Editing a nanobody against a fasciclin domain-containing protein

The target is a bacterial fasciclin domain-containing protein.

Target sequence, possibly one domain of the protein: MGFGLVSTSPSEAATKKHHRHHHHTAACNHLGNGIVGVASKNKDLTTTVTAIKKAGLVGALSGPGPLTVFAPTNEGWAKMPKDQREGLMNDPKRLKDVLTYHVVKGKFDAAALDGKRSIKTLEGQDLMLDNKDGKLIVDGCIVTTPDVKTSNGIVHLIDAVAMPERGK

Starting nanobody, numbered sequentially along the chain: DVQLVESGGGLVQAGGSLGLSCAASGTTYYVIFMGWYRQAPGKQREMVATSTPSGITEYADSAKGRFTISRDNAKNTVYLQMNSLKPEDTAVYYCNYVTRQAGFPRQKYWGQGTQVTVSS

Here is the predicted structure of the unmutated complex.
Amino acid sequence: MGFGLVSTSPSEAATKKHHRHHHHTAACNHLGNGIVGVASKNKDLTTTVTAIKKAGLVGALSGPGPLTVFAPTNEGWAKMPKDQREGLMNDPKRLKDVLTYHVVKGKFDAAALDGKRSIKTLEGQDLMLDNKDGKLIVDGCIVTTPDVKTSNGIVHLIDAVAMPERGK
Amino acid sequence: DVQLVESGGGLVQAGGSLGLSCAASGTTYYVIFMGWYRQAPGKQREMVATSTPSGITEYADSAKGRFTISRDNAKNTVYLQMNSLKPEDTAVYYCNYVTRQAGFPRQKYWGQGTQVTVSS
Repeated sequence: MGFGLVSTSPSEAATKKHHRHHHHTAACNHLGNGIVGVASKNKDLTTTVTAIKKAGLVGALSGPGPLTVFAPTNEGWAKMPKDQREGLMNDPKRLKDVLTYHVVKGKFDAAALDGKRSIKTLEGQDLMLDNKDGKLIVDGCIVTTPDVKTSNGIVHLIDAVAMPERGK
Repeated sequence: DVQLVESGGGLVQAGGSLGLSCAASGTTYYVIFMGWYRQAPGKQREMVATSTPSGITEYADSAKGRFTISRDNAKNTVYLQMNSLKPEDTAVYYCNYVTRQAGFPRQKYWGQGTQVTVSS
């Protein structure tokens, strides 16, 4: 999946849907009930949603999925030094790499992640998984709100931004 | 910054046992895992055992059933109990500590190593 090269939903089929949603495929993934839509309605995820838009990832995250997204809260972004955070937000290519490091193909609720040591991201590098005091840990970030269900996947809120290794 | 000090190495006869420990000092934000690697002369450093803070472990095939990794999170210390030692276990054993500071890539720390020599 080439996020830097392809940014659209794959299935804009002839299906027509009007009242509940659009009928473009057998399942319609609206911004209102998909990953991006659910995240956009969460007041604690405004920075992550802004980042998704700046990185050009709305289309990729609105596809049929399933996807699992580890979404940093606004407080999680604030832990990043200001200069670094602003620099990242103004570098769409690097921002895309960081954000796709938070995205996994497949539907992984907290129970499915428990006991796993690692999971491969869309960016290509692994997130390391652990459990501490009953909380899921993702690459050293604490999952504060697990299992936010959406029409095309699951969102887990995390308390920091996970950063992939550069150039590897 | 983090400093790692290994101890417990030495000379032991085949079939014997050694316990290694590695104490971390300094400040770390989030520990992703700690572990033990080893390097024999002329060979590449290889993983022996790793553990997450909660105890999710991974072992090299050569270590399974003979070696046990454990951790005391309060003391920031990781242990490797090595039983049924073989001459091919002879190597310098290195402690590895991987951390994350929010907003930065993983930071990897290595100890200076402790020699384990297993005589036949």

Every structure here is computed, and every effect comes from comparing modelled interfaces rather than from measurement.

Variant 1. What follows from Tyr29→Asp/Tyr30→Asn/Phe104→Tyr in the starting binder? In its CDR1 loop, Tyr29 has no stable partner and Tyr30 rests on target Gly140. In CDR3, Phe104 lies against target Pro81 and Gln84.

Prediction: The combination is computed to be favorable and becomes the incumbent, the design on which further edits are made. Tyr104 retains the ring's contacts and adds a hydrogen bond to target Gln84. The binder shifts, Asn30 lets go of target Gly140, binder Ile32 leaves target Met128, and Asp29 stays unengaged. The new hydroxyl may explain the gain, but the edits are not tested separately.

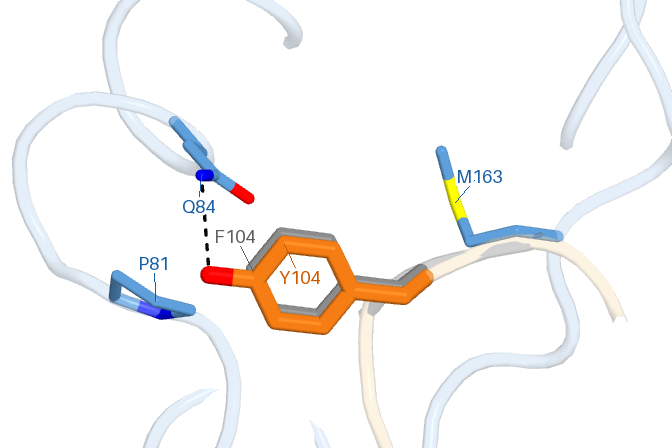
Binder Phe104→Tyr, with the old side chain in gray, the new one in orange, and target Pro81, Gln84 and Met163 in blue. In every panel, a dashed line is a polar contact in that particular model; the description keeps to bonds found in a majority of the models.

Variant 2. How does the binder respond to Thr52→Ser/Ile56→Thr in CDR2? Thr52 presses against target Asp130 and hydrogen-bonds to it, while Ile56 covers target Gly115, Arg117 and Asp130.

Prediction: This pair is computed to be strongly unfavorable, so the incumbent stays. Ser52 preserves the interactions with target Asp130, but Thr56 only grazes Arg117 and Asp130. Reduced packing from the smaller, more polar residue at 56 is a plausible cause, although the methyl group removed at 52 could also matter.

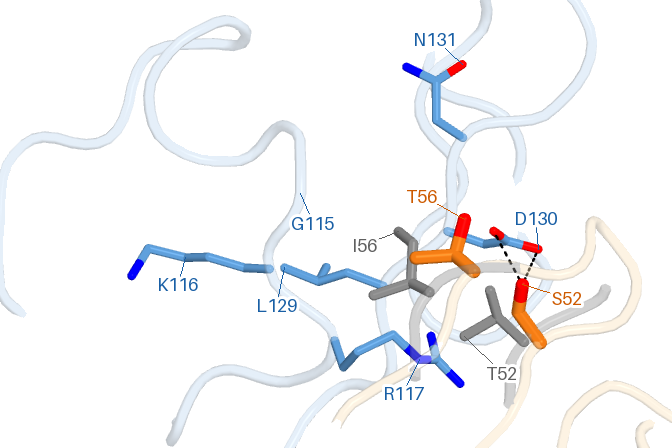
Binder Thr52→Ser/Ile56→Thr beside target Gly115, Arg117, Asp130 and Asn131.

Variant 3. What about Ile56→Asn/Gly103→Met? Binder Ile56 sits against target Gly115, Arg117 and Asp130, and Gly103 in CDR3 skims target Met80, Gln84, Val161 and Met163.

Prediction: The edits are computed to be highly unfavorable and are dropped. Asn56 trades its packing for a hydrogen bond to target Asp130. Met103 reaches target Lys79, Met80 and Pro81, but neighboring binder Tyr104 loses its hold on Pro81 and Gln84. The new contacts apparently fail to repay those they displace, and either edit could be responsible.

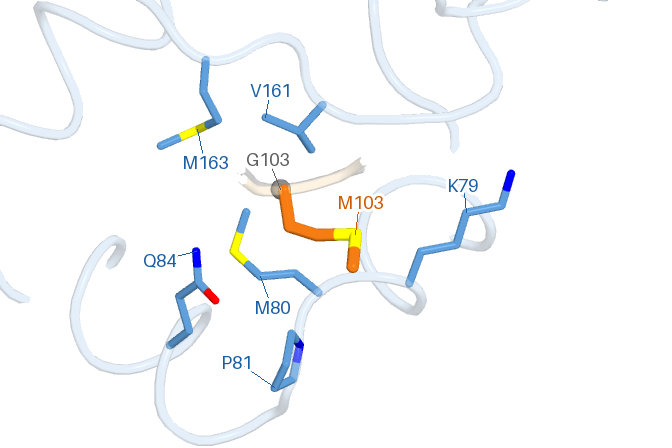
Binder Gly103→Met with target Lys79, Met80, Pro81 and Gln84.

Variant 4. What is the effect of Pro53→Lys/Ala102→Asp? Binder Pro53 in CDR2 lightly brushes target Asp130, and Ala102 in CDR3 leans on Lys79 in a target helix.

Prediction: Computed to be favorable, this variant takes over as the incumbent. Lys53 still only brushes target Asp130, and Asp102 stays against Lys79. Elsewhere, binder Ile56 exchanges target Gly115 for Asn131, binder Arg100 moves its packing from target Asp139 to Gly140, binder Val98 meets target Met128, and binder Tyr104 leaves target Pro81. Each new charge lies near an opposite one, which may help, though neither forms a salt bridge.

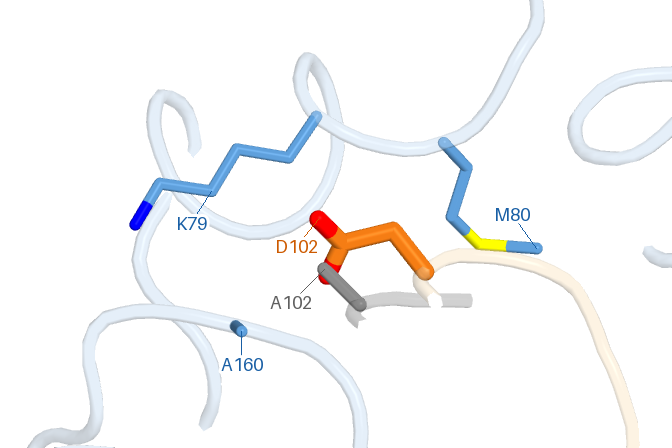
Binder Ala102→Asp near target Lys79, Met80 and Ala160.

Variant 5. How does Ile32→His/Glu58→Asp fare? Binder Ile32 in CDR1 contacts target Asp139, while Glu58 in CDR2 lies along target Arg117 and forms a salt bridge with it.

Prediction: The result is computed to be sharply unfavorable, leaving the incumbent in place. His32 makes only glancing contact with target Asp139 and Gly140. Asp58 still touches target Arg117, without the salt bridge. A flat, polar ring may fit poorly where a branched aliphatic side chain sat, and the missing charge pair could add to the cost.

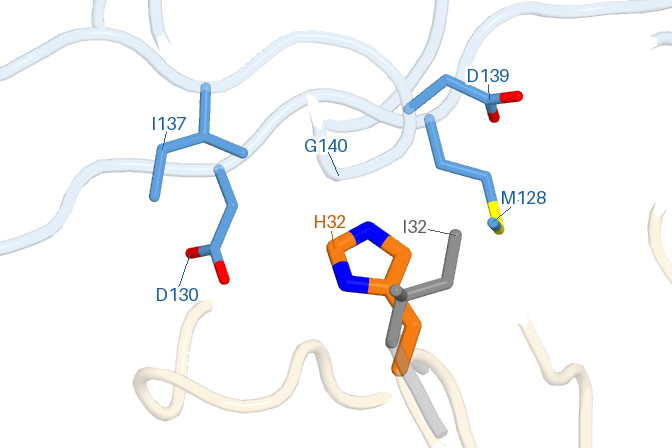
Binder Ile32→His with target Met128, Asp139 and Gly140.

Variant 6. What does Ser54→Asp do on its own? This binder serine, in CDR2, hydrogen-bonds to target Asp130 through its backbone and its side chain.

Prediction: The edit is computed to be strongly unfavorable and is not kept. The binder can no longer be placed reliably, so its new contacts are unknown. Aspartate removes a hydroxyl donor and would bring negative charge next to target Asp130, making lost hydrogen bonding and repulsion the likely reasons.

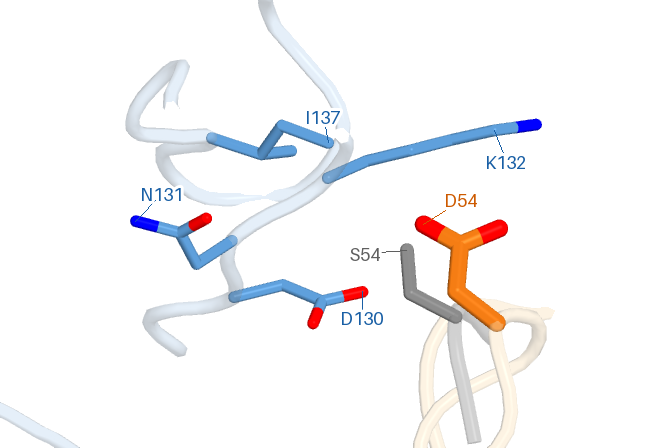
Binder Ser54→Asp overlaid on the incumbent's pose, with target Asp130, Asn131 and Lys132.

Variant 7. What happens with Thr52→Pro/Tyr104→Arg? Binder Thr52 touches and hydrogen-bonds to target Asp130, and Tyr104 rests against Gln84 in a target helix.

Prediction: Together they are computed to be very unfavorable, and the incumbent stands. No dependable binding arrangement emerges. Proline lacks threonine's hydroxyl and constrains the backbone, while arginine replaces an aromatic ring with a flexible, charged chain. Either could unsettle its loop.

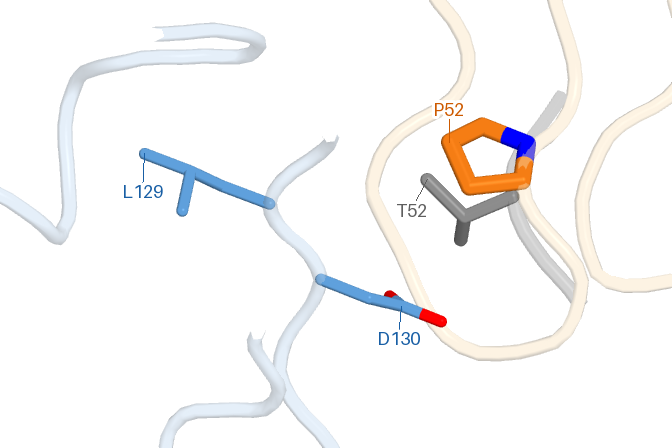
Binder Thr52→Pro superimposed on the incumbent's pose, beside target Leu129 and Asp130.

Variant 8. Where does Thr52→Pro/Lys53→Tyr/Arg106→Trp lead? Binder Thr52 bonds to target Asp130, which Lys53 just reaches. Arg106 in CDR3 forms a salt bridge with target Asp139 and hydrogen bonds with target Tyr101 and the Asp126 backbone. Its own backbone pairs with that of target Met163 and Pro164.

Prediction: This set is discarded, being computed to be strongly unfavorable. The modelled placement is too uncertain to read contacts from. Tryptophan cannot reproduce arginine's charge pairing, which is a reasonable suspicion, but Pro52 also appeared in the previous variant and Tyr53 is not tested alone.

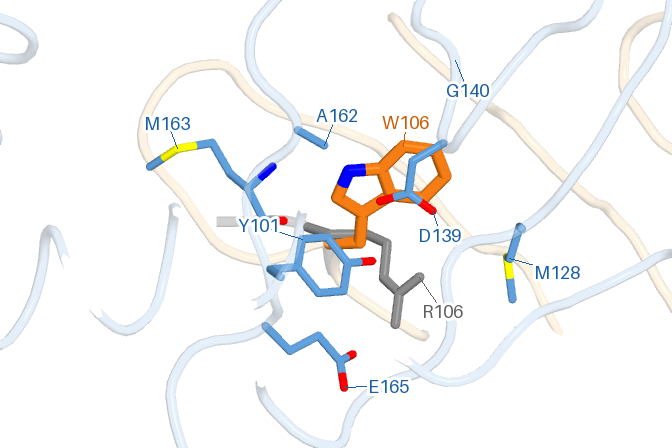
Binder Arg106→Trp laid over the incumbent's pose, among target Tyr101, Met128, Asp139 and Met163.

Variant 9. What comes of the single edit Gly103→Leu? The binder's glycine now makes faint contact with target Met80, Pro81, Gln84, Arg94 and Met163.

Prediction: Leucine is computed to be highly unfavorable, so glycine remains. The complex has no trustworthy geometry. There may be too little room for a large side chain, or CDR3 may need glycine's backbone freedom. Both readings fit the earlier Met103 variant, in which binder Tyr104 lost its packing.

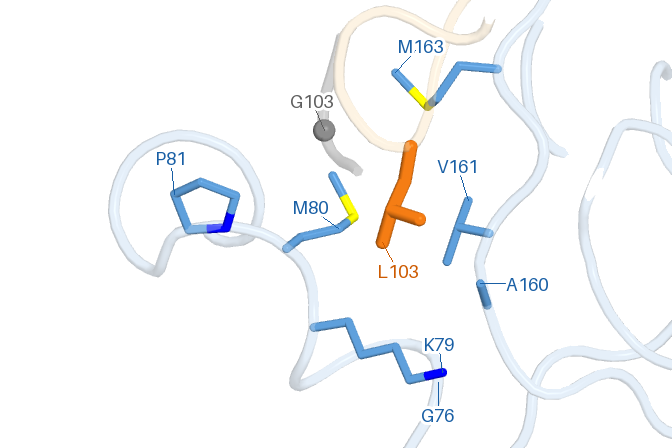
Binder Gly103→Leu overlaid on the incumbent's pose, with target Lys79, Met80, Pro81 and Met163.

Variant 10. How does the binder take Phe33→Tyr/Glu58→Met/Arg106→His? Phe33 in CDR1 lies on target Met128, and Glu58 pairs with target Arg117. Arg106 engages target Tyr101, Asp126, Asp139, Met163 and Pro164.

Prediction: The change is computed to be severely unfavorable, and none of it is retained. With no reliable pose, the cause is open. Histidine is shorter than arginine and mostly neutral, methionine cannot form a salt bridge, and tyrosine adds a hydroxyl at a nonpolar contact. Any of these might contribute.

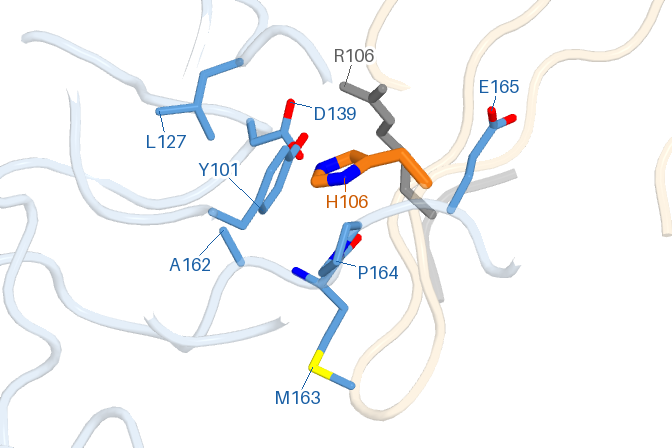
Binder Arg106→His superimposed on the incumbent's pose, near target Tyr101, Asp139, Met163 and Pro164.

Variant 11. What results from Asp102→Glu/Pro105→Ile in CDR3? Binder Asp102 touches target Lys79, and Pro105 nestles against Glu165 and Arg166 in a target loop.

Prediction: The incumbent holds, as this pair is computed to be strongly unfavorable. Glu102 finds no lasting partner, and Ile105 settles on target Met163 instead. Binder Tyr104 loses target Gln84, binder Arg106 loses its backbone bond to target Pro164, and binder Ile56 slides from target Asn131 to Gly115. Such widespread changes suggest that CDR3 sits differently, perhaps for want of proline's rigidity.

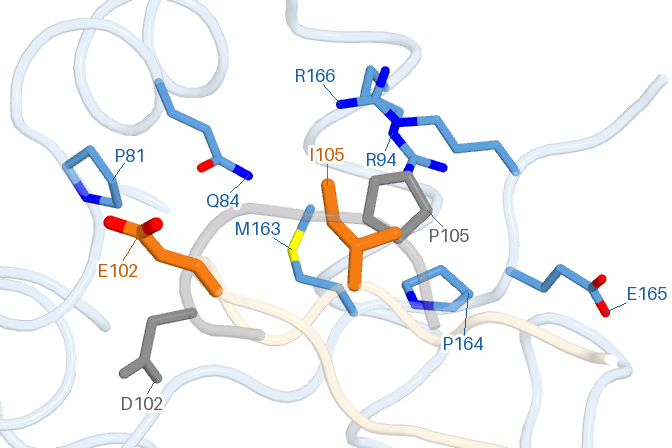
Binder Asp102→Glu/Pro105→Ile with target Gln84, Met163, Glu165 and Arg166.

Variant 12. How does Ile56→Arg/Val98→Ala compare with the incumbent? Binder Ile56 contacts target Asn131, and Val98 in CDR3 contacts target Met128.

Prediction: It is computed to be roughly neutral and is not adopted. Arg56 forms a salt bridge with target Asp114, hydrogen-bonds to the Lys116 backbone and stretches along Arg117 and Asp130. Ala98 falls out of steady contact. A gain at 56 may offset a loss at 98, or both may matter little.

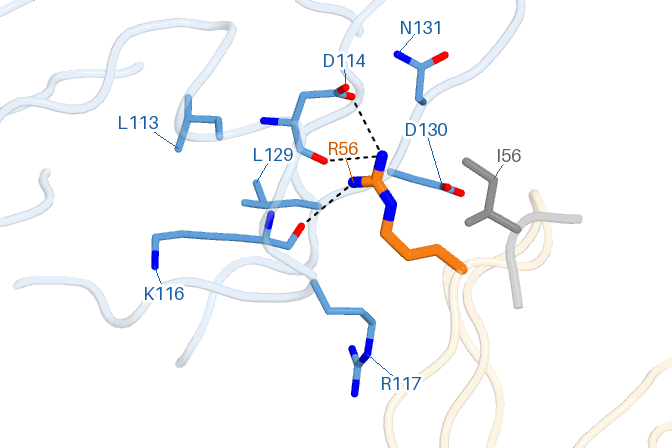
Binder Ile56→Arg beside target Asp114, Lys116, Arg117 and Asp130.

Variant 13. What does Lys108→Thr do? Binder Lys108, near the end of CDR3, lies against target Glu165.

Prediction: Threonine is computed to be favorable and joins the incumbent. It hydrogen-bonds to target Glu165 through both backbone and side chain. Nearby, binder Arg106 gains packing on target Met128 and gives up its backbone bond to Pro164. This lone edit earns the credit, probably because a short hydroxyl side chain meets the glutamate more precisely than the flexible lysine, which formed no salt bridge despite its charge.

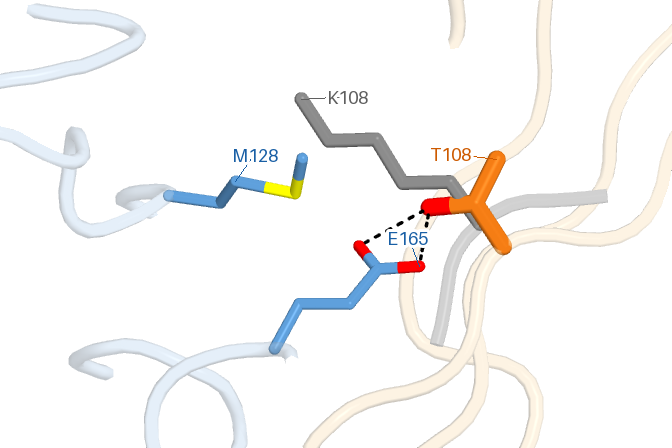
Binder Lys108→Thr with target Met128 and Glu165.

Variant 14. What follows from Tyr104→Ser/Pro105→Ala/Arg106→Lys? Binder Tyr104 touches target Gln84, and Pro105 touches target Glu165 and Arg166. Arg106 bonds with target Tyr101, Asp126, Asp139 and Met163 while lying against Met128 and Glu165.

Prediction: The net effect is computed to be about neutral, and the incumbent is unchanged. Ser104 only skims target Gln84 and Met163, and Ala105 keeps contact with Arg166. Lys106 preserves the salt bridge to target Asp139 and the hydrogen bonds to Tyr101, Asp126 and Met163. That surviving polar network may be why the smaller neighbors are tolerated.

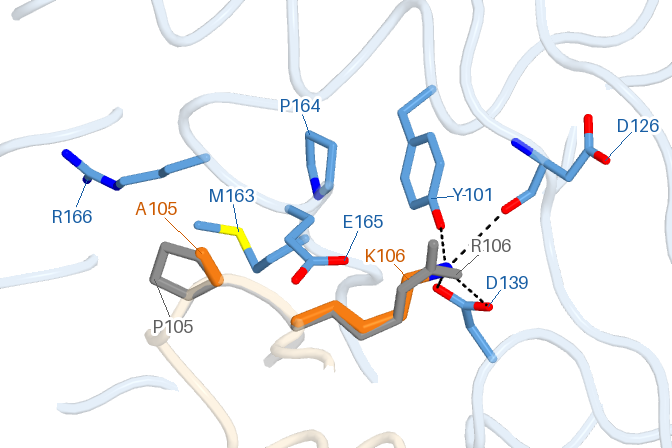
Binder Pro105→Ala/Arg106→Lys among target Tyr101, Asp126, Asp139 and Arg166.

Variant 15. What about Asp102→Ala/Tyr104→Phe/Thr108→Asp? Binder Asp102 and Tyr104, which would revert to their starting residues, contact target Lys79 and Gln84 respectively. Thr108 hydrogen-bonds to target Glu165.

Prediction: Computed to be very unfavorable, these edits are set aside. Asp108 puts negative charge close to target Glu165, Ala102 scarcely reaches Lys79 and Ala160, and Phe104 moves to Pro81. Binder Pro105 loses target Glu165 and Arg166, and binder Arg106 loses its bond to target Tyr101, although some packing is gained elsewhere. Repulsion at 108 is a likely contributor, but it cannot be separated from the reversions.

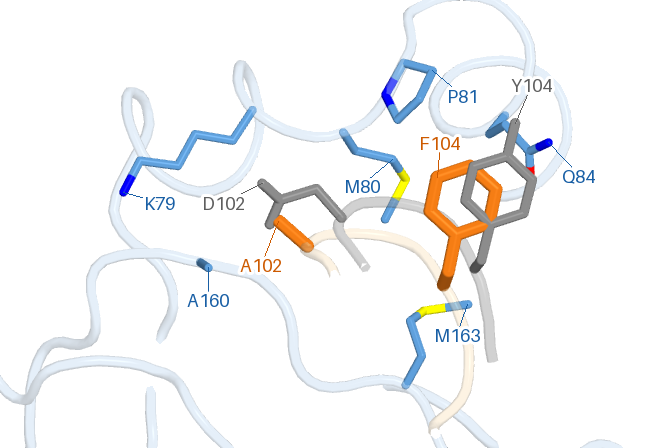
Binder Asp102→Ala/Tyr104→Phe near target Lys79, Pro81, Gln84 and Ala160.

Variant 16. How does Glu58→Asp behave alone? In this incumbent, binder Glu58 rests against target Arg117 without a salt bridge.

Prediction: The edit is computed to be essentially neutral, and glutamate stays. Asp58 maintains the contact and forms a salt bridge with target Arg117, so either acid seems to serve. This points toward His32 as the problem in variant 5, though that variant was built on an earlier incumbent.

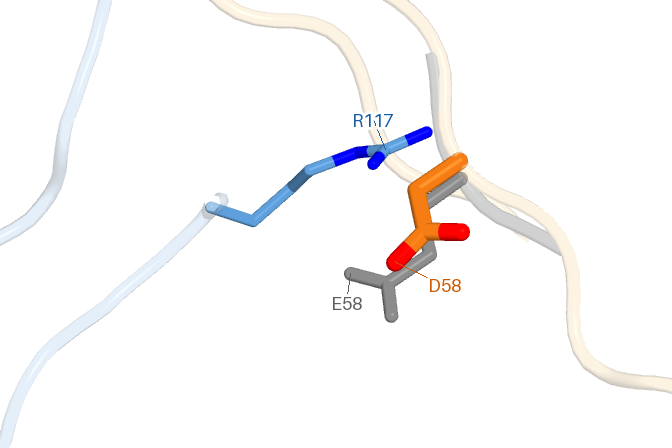
Binder Glu58→Asp beside target Arg117.

The best design overall is variant 13, carrying Tyr29→Asp/Tyr30→Asn/Pro53→Lys/Ala102→Asp/Phe104→Tyr/Lys108→Thr. Relative to the start it is computed to be strongly favorable, and its interface is predicted with confidence.

Final sequence: DVQLVESGGGLVQAGGSLGLSCAASGTTDNVIFMGWYRQAPGKQREMVATSTKSGITEYADSAKGRFTISRDNAKNTVYLQMNSLKPEDTAVYYCNYVTRQDGYPRQTYWGQGTQVTVSS

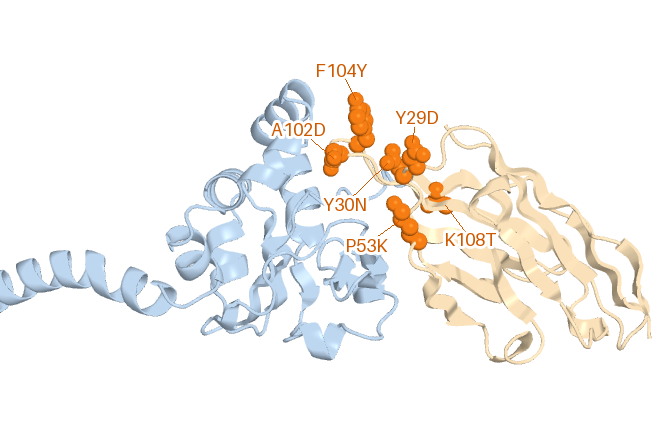
The whole final complex, with the target in pale blue, the binder in pale orange, and side chains that differ from the start as orange spheres.

The predictions favor a binder that meets this target's acidic residues with hydrogen-bond donors and positive charge. In CDR2, that means small hydroxyl side chains, Thr52 and Ser54, joined by the Lys53 backbone around target Asp130. In CDR3, it means threonine at 108 for target Glu165, and arginine or lysine at 106 for target Asp139, Tyr101 and the Asp126 backbone. Binder Arg100, never edited, bonds to the backbone of target Asp139 and Val161.

Around these polar anchors, the favored binder keeps Ile32 against target Asp139, Phe33 and Val98 against target Met128, and a side chain large enough to pack at 56 plus an acid at 58 near target Arg117. It presents Asp102 and Tyr104 to target Lys79 and Gln84, with glycine between them. Most of these preferences rest on combined edits, and positions 98, 104 and 105 accept smaller residues in some combinations. The predictions argue most directly against aspartate at binder position 54 and bulk at 103, and more tentatively against an acid at 108, proline at 52, histidine at 32, short polar residues at 56 and aromatic rings at 106.